# Side chains at a minibinder's interface with a DUF305 protein

The target was a DUF305 domain-containing protein from Pseudomonadota.

Target sequence: MSDVNYMRAMIPHHSIAVLTSIQAHIRDPRVRELADDSIEAQVREIAQMKRLIAELEQNPPPQLHPTCLHGCALNQLNGLRSGT

Starting binder sequence: QLILELTEEVVRFAEEGRSSSGMVRRAIRRLEKSRRVFRRIERRMERSGSMSEDVRASFRRTERRFRLLRRFLELMLEDEEEQQ

In silico complex, binder last:
Amino acid sequence: MSDVNYMRAMIPHHSIAVLTSIQAHIRDPRVRELADDSIEAQVREIAQMKRLIAELEQNPPPQLHPTCLHGCALNQLNGLRSGT
Amino acid sequence: QLILELTEEVVRFAEEGRSSSGMVRRAIRRLEKSRRVFRRIERRMERSGSMSEDVRASFRRTERRFRLLRRFLELMLEDEEEQQ
Repeated sequence: MSDVNYMRAMIPHHSIAVLTSIQAHIRDPRVRELADDSIEAQVREIAQMKRLIAELEQNPPPQLHPTCLHGCALNQLNGLRSGT
Repeated sequence: QLILELTEEVVRFAEEGRSSSGMVRRAIRRLEKSRRVFRRIERRMERSGSMSEDVRASFRRTERRFRLLRRFLELMLEDEEEQQ
């Protein structure tokens, strides 16, 4: 059960927490700010998990990637996605 | 009030939108409409002199939540596009 399966399971939990925290009726502005900070962190974590999933699926788990060339290909893919 | 109602509607679309990119795109469009309405209200209160520091801070927190929700929806849209 791979790191990918763990992250795929975690993304829905983060998504629910983000949506719930956006909807929450919080009156104290200090608590509201904490909730908004948490939302921001979780959105960032979702993006990180999705990136890691994409990288691991392109370079499967035996940590021995085919050579540095495949590592360079990962960097090129990241650049292409940014360029799009 | 109005923001909460619109956010709840977007949340329902996002929860149901596990199913399609069309629903996520619709949710993004509605969120942007809501953001434009919210900015119009903010500018109106600025002109009328009704903007205390507490009110101004509340508007900033709400705008932050609009940005975070949009970023979340864009991440969900990426998942749909990758499956195609």

Every complex described here was modelled, and every binding outcome was predicted from those models rather than measured.

## Around target I22 and Q23

Round 1 made the mutation T7->E in the binder's first helix, where the threonine rested against target Q23. The variant was predicted to bind more weakly than the starting design, which remained the current lead. It could not be placed reliably on the target, so its contacts were unknown. A longer, charged side chain may have been hard to fit so close to the target surface.

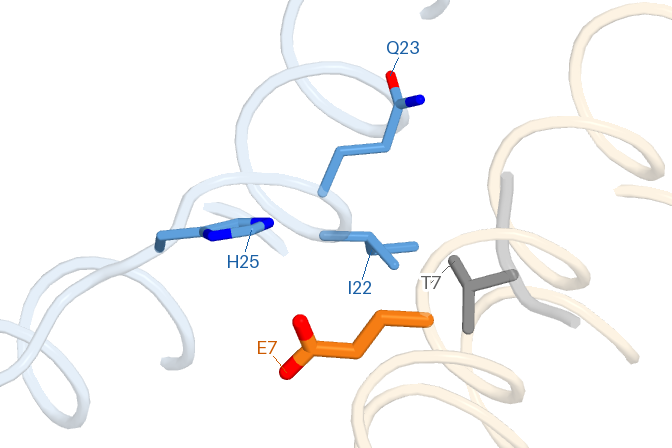
Binder mutation T7->E, overlaid on the earlier pose, with the old side chain in gray, the new one in orange and target I22, Q23 and H25 in blue. Throughout, dashed lines are the polar contacts of just the one model drawn; the discussion ignores those that don't recur across predictions.

Round 2 tried L69->F in the binder's third helix, at a leucine that touched target I22. Predicted affinity was about the same, and the mutation was not kept. The phenylalanine also lay against target I22, while binder R61 lost its packing with target R32. Either hydrophobic side chain apparently served here.

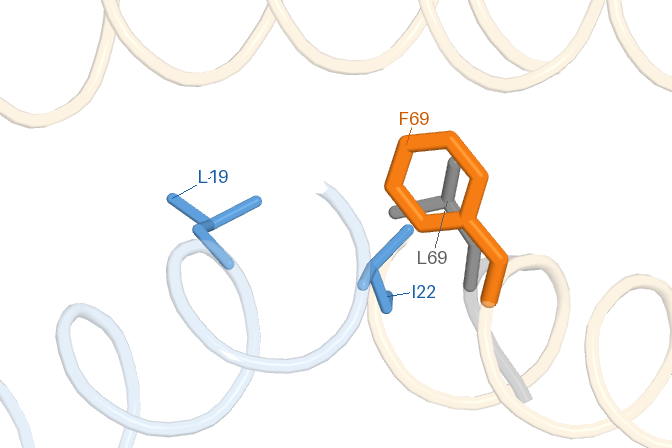
Binder mutation L69->F beside target L19 and I22.

## The third helix and its neighbors

Round 3 combined E8->L/L68->Q/L75->F. Binder E8 only grazed target Q23, and binder L68 sat against target I39 and E40. Binder L75 touched target I46 and A47 and made a backbone hydrogen bond to target K50. The combination was expected to reduce affinity greatly and was dropped. No dependable bound structure emerged. A polar glutamine beside target I39 or a bulky ring beside target I46 could have been responsible, but the effects could not be separated.

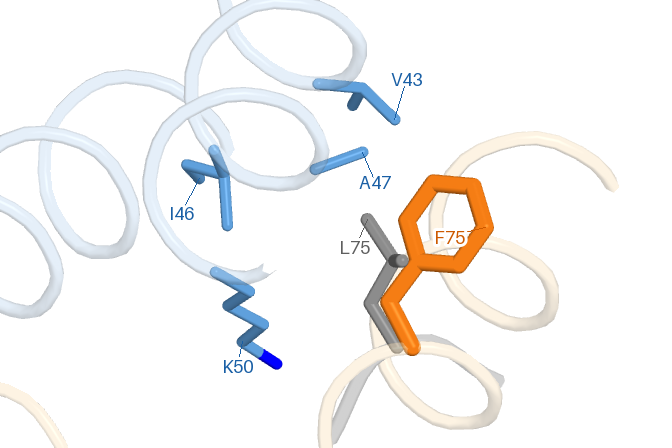
Binder mutation L75->F with target V43, I46, A47 and K50.

In round 4, R61->E reversed the charge of a binder residue that lay against target P29 and R32. This variant was far inferior to the current lead by the score, and its position on the target was uncertain. Glutamate might seem a natural partner for target R32, but that target helix also carried E33, D36 and D37. An added negative charge was plausibly unwelcome near this acidic stretch.

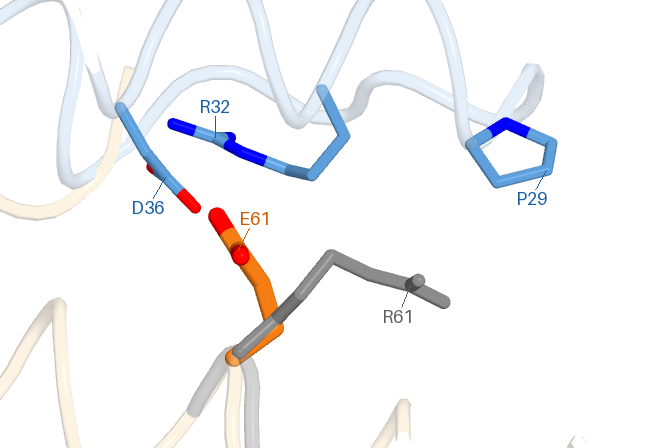
Binder mutation R61->E, overlaid on the earlier pose, near target P29, R32 and D36.

Round 5 introduced V11->Y/R64->D/L68->N. Binder V11 touched target L19, and binder L68 covered target I39 and E40. Binder R64 leaned on target D36 and formed salt bridges with target D37 and E40. The variant was predicted to bind far more weakly and was set aside. Modelling gave no trustworthy complex. Aspartate facing the acidic patch would probably have turned attraction into repulsion, although the other two mutations may also have contributed.

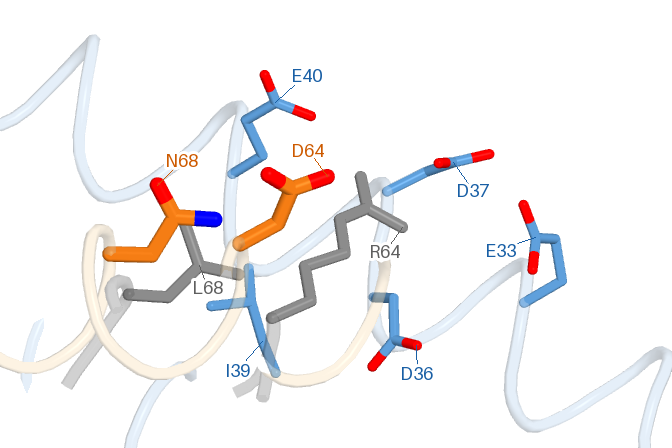
Binder mutations R64->D/L68->N with target E33, D36, D37, I39 and E40.

Round 6 tested E8->S, at the first-helix position that just brushed target Q23. It was level with the current lead by the score and was not carried forward. The serine made a hydrogen bond to target Q23, and binder R64 added packing against target D37. An exposed hydrogen bond often just replaces one to water, which may be why this one brought no clear gain.

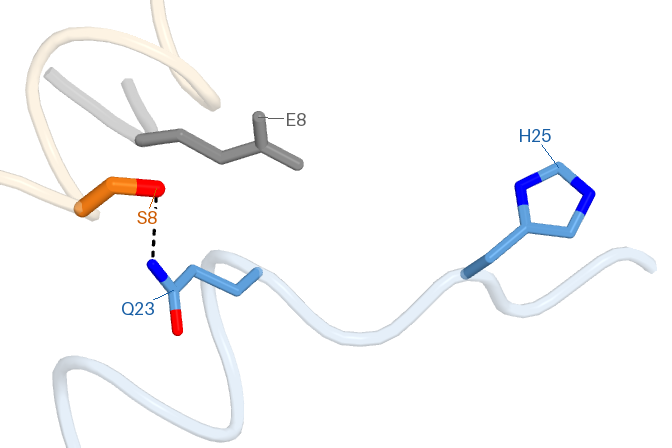
Binder mutation E8->S next to target Q23 and H25.

## Along the target helix from R32 to K50

Round 7 brought together R65->A/L68->N/L75->M. Binder R65 lay against target R32 and D36, close to the like charge of the former. The two leucines covered target I39, E40, I46 and A47, with binder L75 also making its backbone hydrogen bond to target K50. A large reduction in affinity was expected, so the current lead stood. The variant had no well-defined binding mode. This was another poor result for a set that made binder position 68 polar, which suggested a need for hydrophobic packing there without proving it.

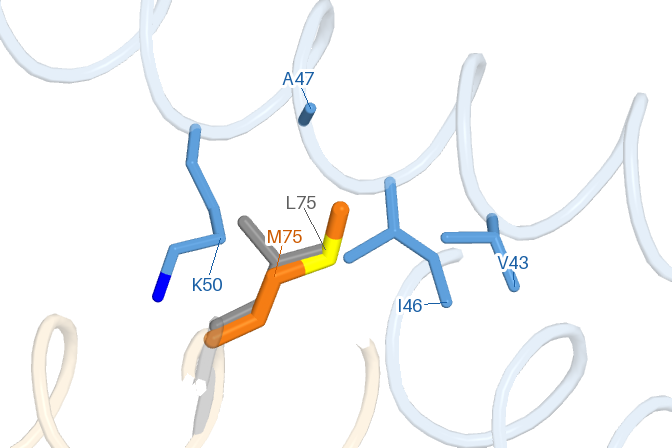
Binder mutation L75->M, overlaid on the earlier pose, with target V43, I46, A47 and K50.

Round 8 made the single mutation R64->K, at the arginine that touched target D36 and paired with target D37 and E40. The lysine variant was inferior by the score and was discarded. Its placement was too uncertain to show contacts. Positive charge alone seemed insufficient, perhaps because arginine's broad guanidinium group can span neighboring carboxylates better than lysine's single amine.

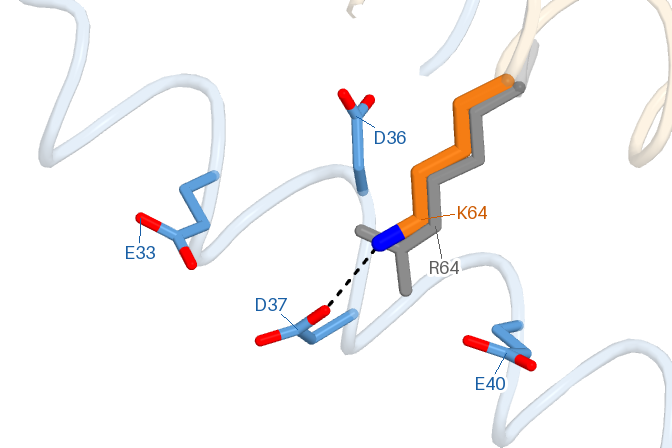
Binder mutation R64->K facing target E33, D36, D37 and E40.

Round 9 tried R64->Y/R65->K/F72->S. Between them, the two arginines contacted target R32, D36, D37 and E40, while binder F72 nestled among target S15, V18, L19 and I46. Binding was predicted to be much weaker, and the current lead was unchanged. No reliable complex was obtained. Giving up the salt bridges of binder R64 and putting a small polar residue over a largely hydrophobic patch were both plausible causes.

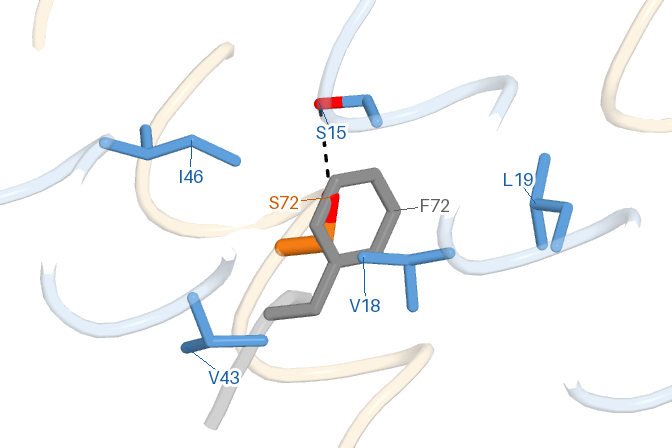
Binder mutation F72->S among target S15, V18, L19, V43 and I46.

## The surface around target S15, L19 and V43

Round 10 paired V11->E/A14->V in the first helix. Binder V11 rested on target L19, whereas binder A14 had no consistent contact with the target. The pair was expected to enhance affinity, and the variant became the current lead. Binder E11 still lay against target L19 and added a hydrogen bond to target Q23. Binder V14 reached target S15 and I16, and binder I3 now touched target I22. The helix probably benefited from engaging a longer strip of the target, though neither mutation could be credited alone.

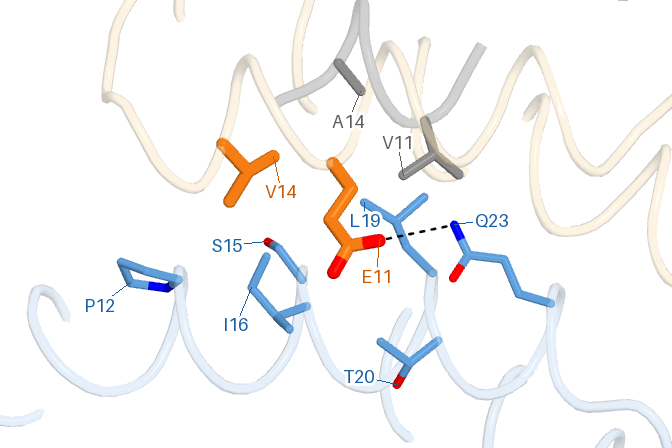
Binder mutations V11->E/A14->V, with the old binder overlaid on the new pose, near target P12, S15, I16, L19, T20 and Q23.

In round 11, F72->L replaced a ring that touched target S15, L19 and I46 in the current lead. The variant was predicted to bind more tightly, and the mutation was kept. Leucine retained target S15 and L19 but gave up target I46. Elsewhere, binder V14 reached target P12, and salt bridges appeared from binder R65 to target D36 and from binder E78 to target K50. A smaller side chain that, unlike serine, was still hydrophobic may have let the helices settle more favorably.

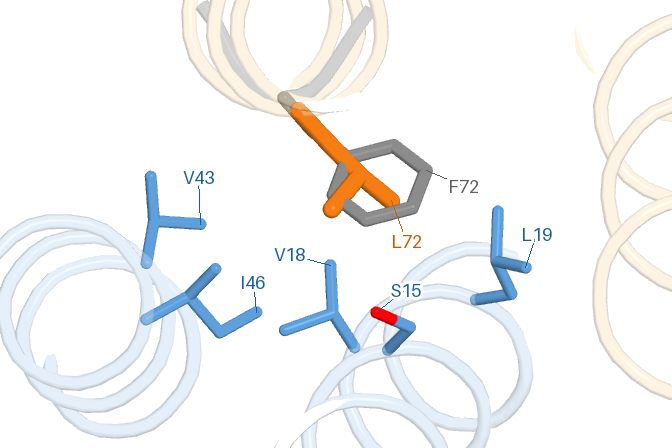
Binder mutation F72->L with target S15, V18, L19, V43 and I46.

Round 12 examined R71->L, where the arginine lay against target V43. Affinity was expected to stay roughly unchanged, and the current lead kept its arginine. The leucine made only glancing contact with target V43, suggesting that this position contributed little and that its charge was not essential.

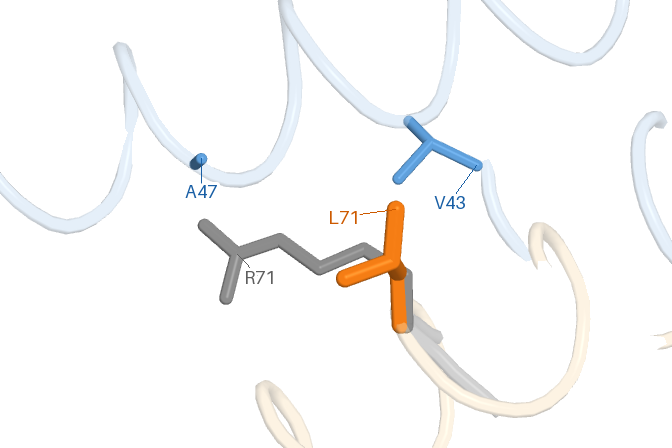
Binder mutation R71->L near target V43 and A47.

Round 13 made V14->I, at a valine that touched target P12, S15 and I16. The result was superior by the score and took over as the current lead. Isoleucine met the same target residues, and binder E78 gained packing against target K50. The local contacts did not explain the gain by themselves, though the extra carbon may have covered the patch more fully.

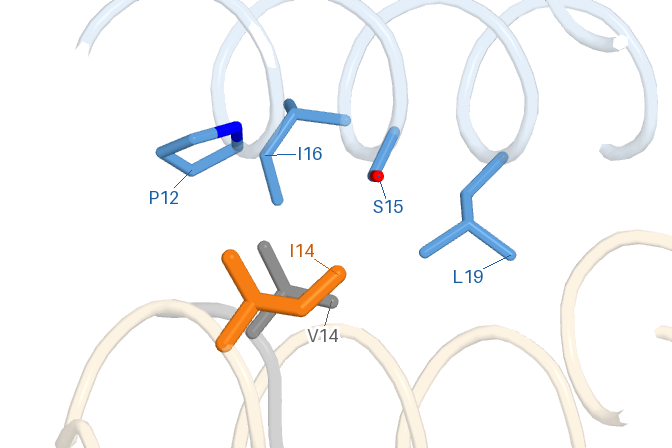
Binder mutation V14->I against target P12, S15, I16 and L19.

## From target I22 to the acidic patch

Round 14 tested T7->A. In the current lead, binder T7 touched target L19, I22 and Q23 and made a hydrogen bond to that glutamine. The mutation was expected to enhance affinity and was carried forward. Alanine kept the packing with target I22 and Q23, without the hydrogen bond, and binder L4 gained contact with target I22. Binder I14 lost target S15, and binder R65 lost target I22. Taken with the glutamate in round 1, this suggested a tight spot where small size mattered more than a polar bond.

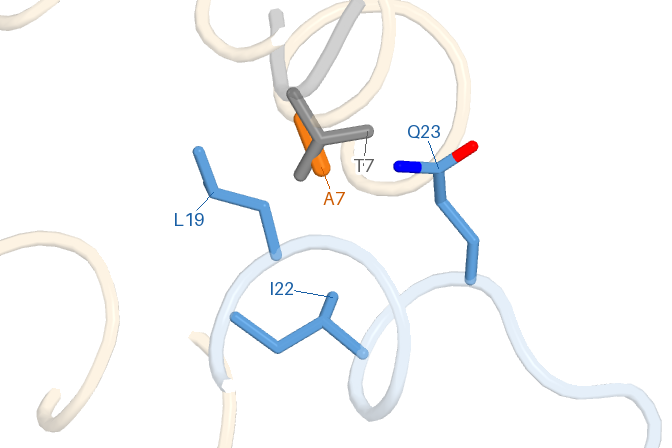
Binder mutation T7->A beside target L19, I22 and Q23.

Round 15 combined L4->Q/R65->E. Binder L4 touched target I22 and Q23, while binder R65 lay against the like-charged target R32 and formed a salt bridge with target D36. The variant was predicted to bind more weakly and was not adopted. Binder Q4 kept only target Q23, and binder E65 placed its negative charge against target D36. Contacts from binder A7 to target Q23 and from binder R61 to target P29 also disappeared. Exchanging a salt bridge for repulsion was a likely cost, although it was not tested separately.

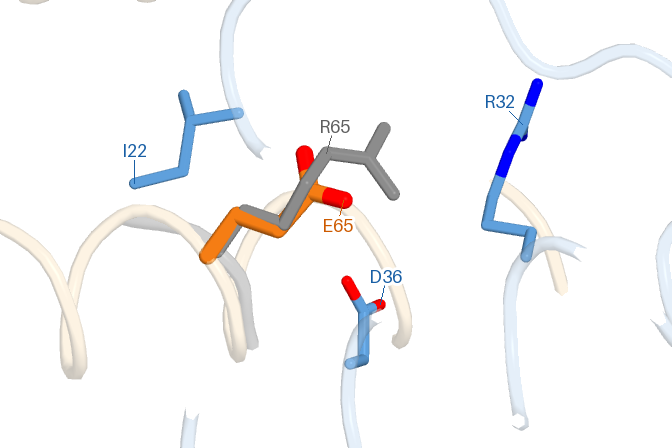
Binder mutation R65->E with target I22, R32 and D36.

Round 16 tried L4->Q/A27->Y/E42->A. Binder L4 again started against target I22 and Q23, while binder A27 and E42, in the second helix, had no lasting target contacts. This variant was superior by the score, and all three mutations entered the current lead. Binder Q4 lay against target Q23 and hydrogen-bonded to its backbone, while binder A7 lost contact with that residue. Binder Y27 and A42 stayed out of the interface. The new bond may have helped, but so might second-helix effects that the contacts could not explain. The result also made R65->E the likelier liability in round 15.

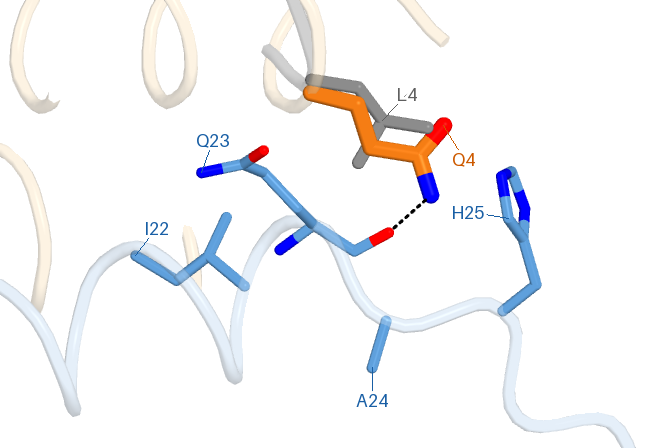
Binder mutation L4->Q near target I22, Q23, A24 and H25.

Round 17 introduced E15->D/R65->K/L68->M. Binder E15 skimmed target I16, binder R65 touched target R32 and paired with target D36, and binder L68 sat on target I39 and E40. The set was expected to reduce affinity, leaving the current lead in place. Binder D15 remained marginal and binder M68 extended to target V43, but binder K65 lost the salt bridge and only brushed target I22, A24 and D36. Binder R61 left target P29 and came near the like charge of target R32. Binder L72 lost a contact with target V18, while binder A7 regained target Q23. The poorer charge pairing plausibly outweighed the added packing, though no single mutation could be blamed.

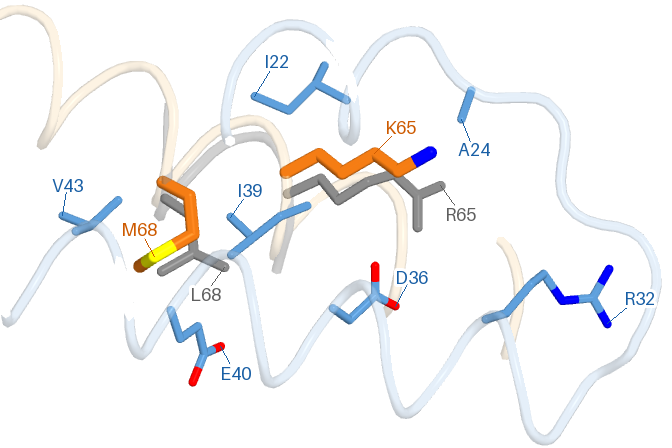
Binder mutations R65->K/L68->M with target I22, A24, R32, D36, I39, E40 and V43.

## The whole interface

The best design came from round 16 and carried L4->Q/T7->A/V11->E/A14->I/A27->Y/E42->A/F72->L. It was predicted to bind far more tightly than the starting design, and its interface was modelled with confidence.

Final binder sequence: QLIQELAEEVERFIEEGRSSSGMVRRYIRRLEKSRRVFRRIARRMERSGSMSEDVRASFRRTERRFRLLRRLLELMLEDEEEQQ

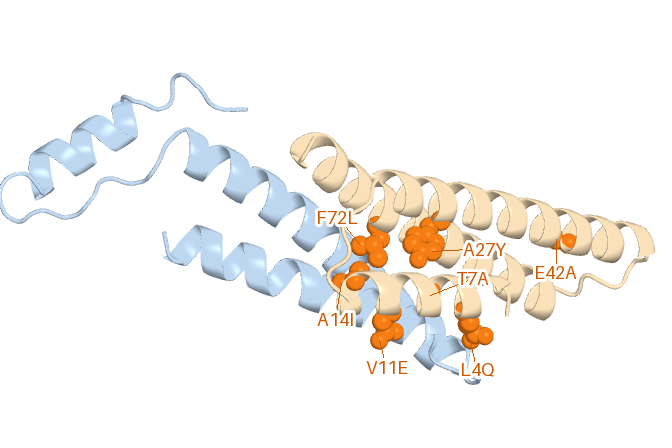
The final complex, with the target in pale blue, the binder in pale orange and the side chains that differ from the start as orange spheres.

On the binder's first helix, the predictions favored a close fit to the target from P12 to Q23. That meant a small alanine at position 7 against target I22 and a larger hydrophobic isoleucine at position 14 over target I16. Binder Q4 and E11 supplied hydrogen bonds to target Q23, although each arrived with other mutations.

On the third helix, the predictions favored arginine at binder positions 61, 64 and 65, the first against target P29 and R32 and the other two pairing with the acidic patch of target E33, D36, D37 and E40. Leucines at binder positions 68, 69, 72 and 75 covered the hydrophobic surface, with leucine preferred to phenylalanine at 72 and the two about equal at 69. Binder E78 and D79 supplied negative charge for target K50.

The predictions argued against glutamate at binder positions 7 and 61, and against even the conservative lysine at 64. Less directly, because the evidence came from combined mutations, they also favored avoiding acidic residues at binder positions 64 and 65, lysine at 65, and polar side chains at 68 and 72.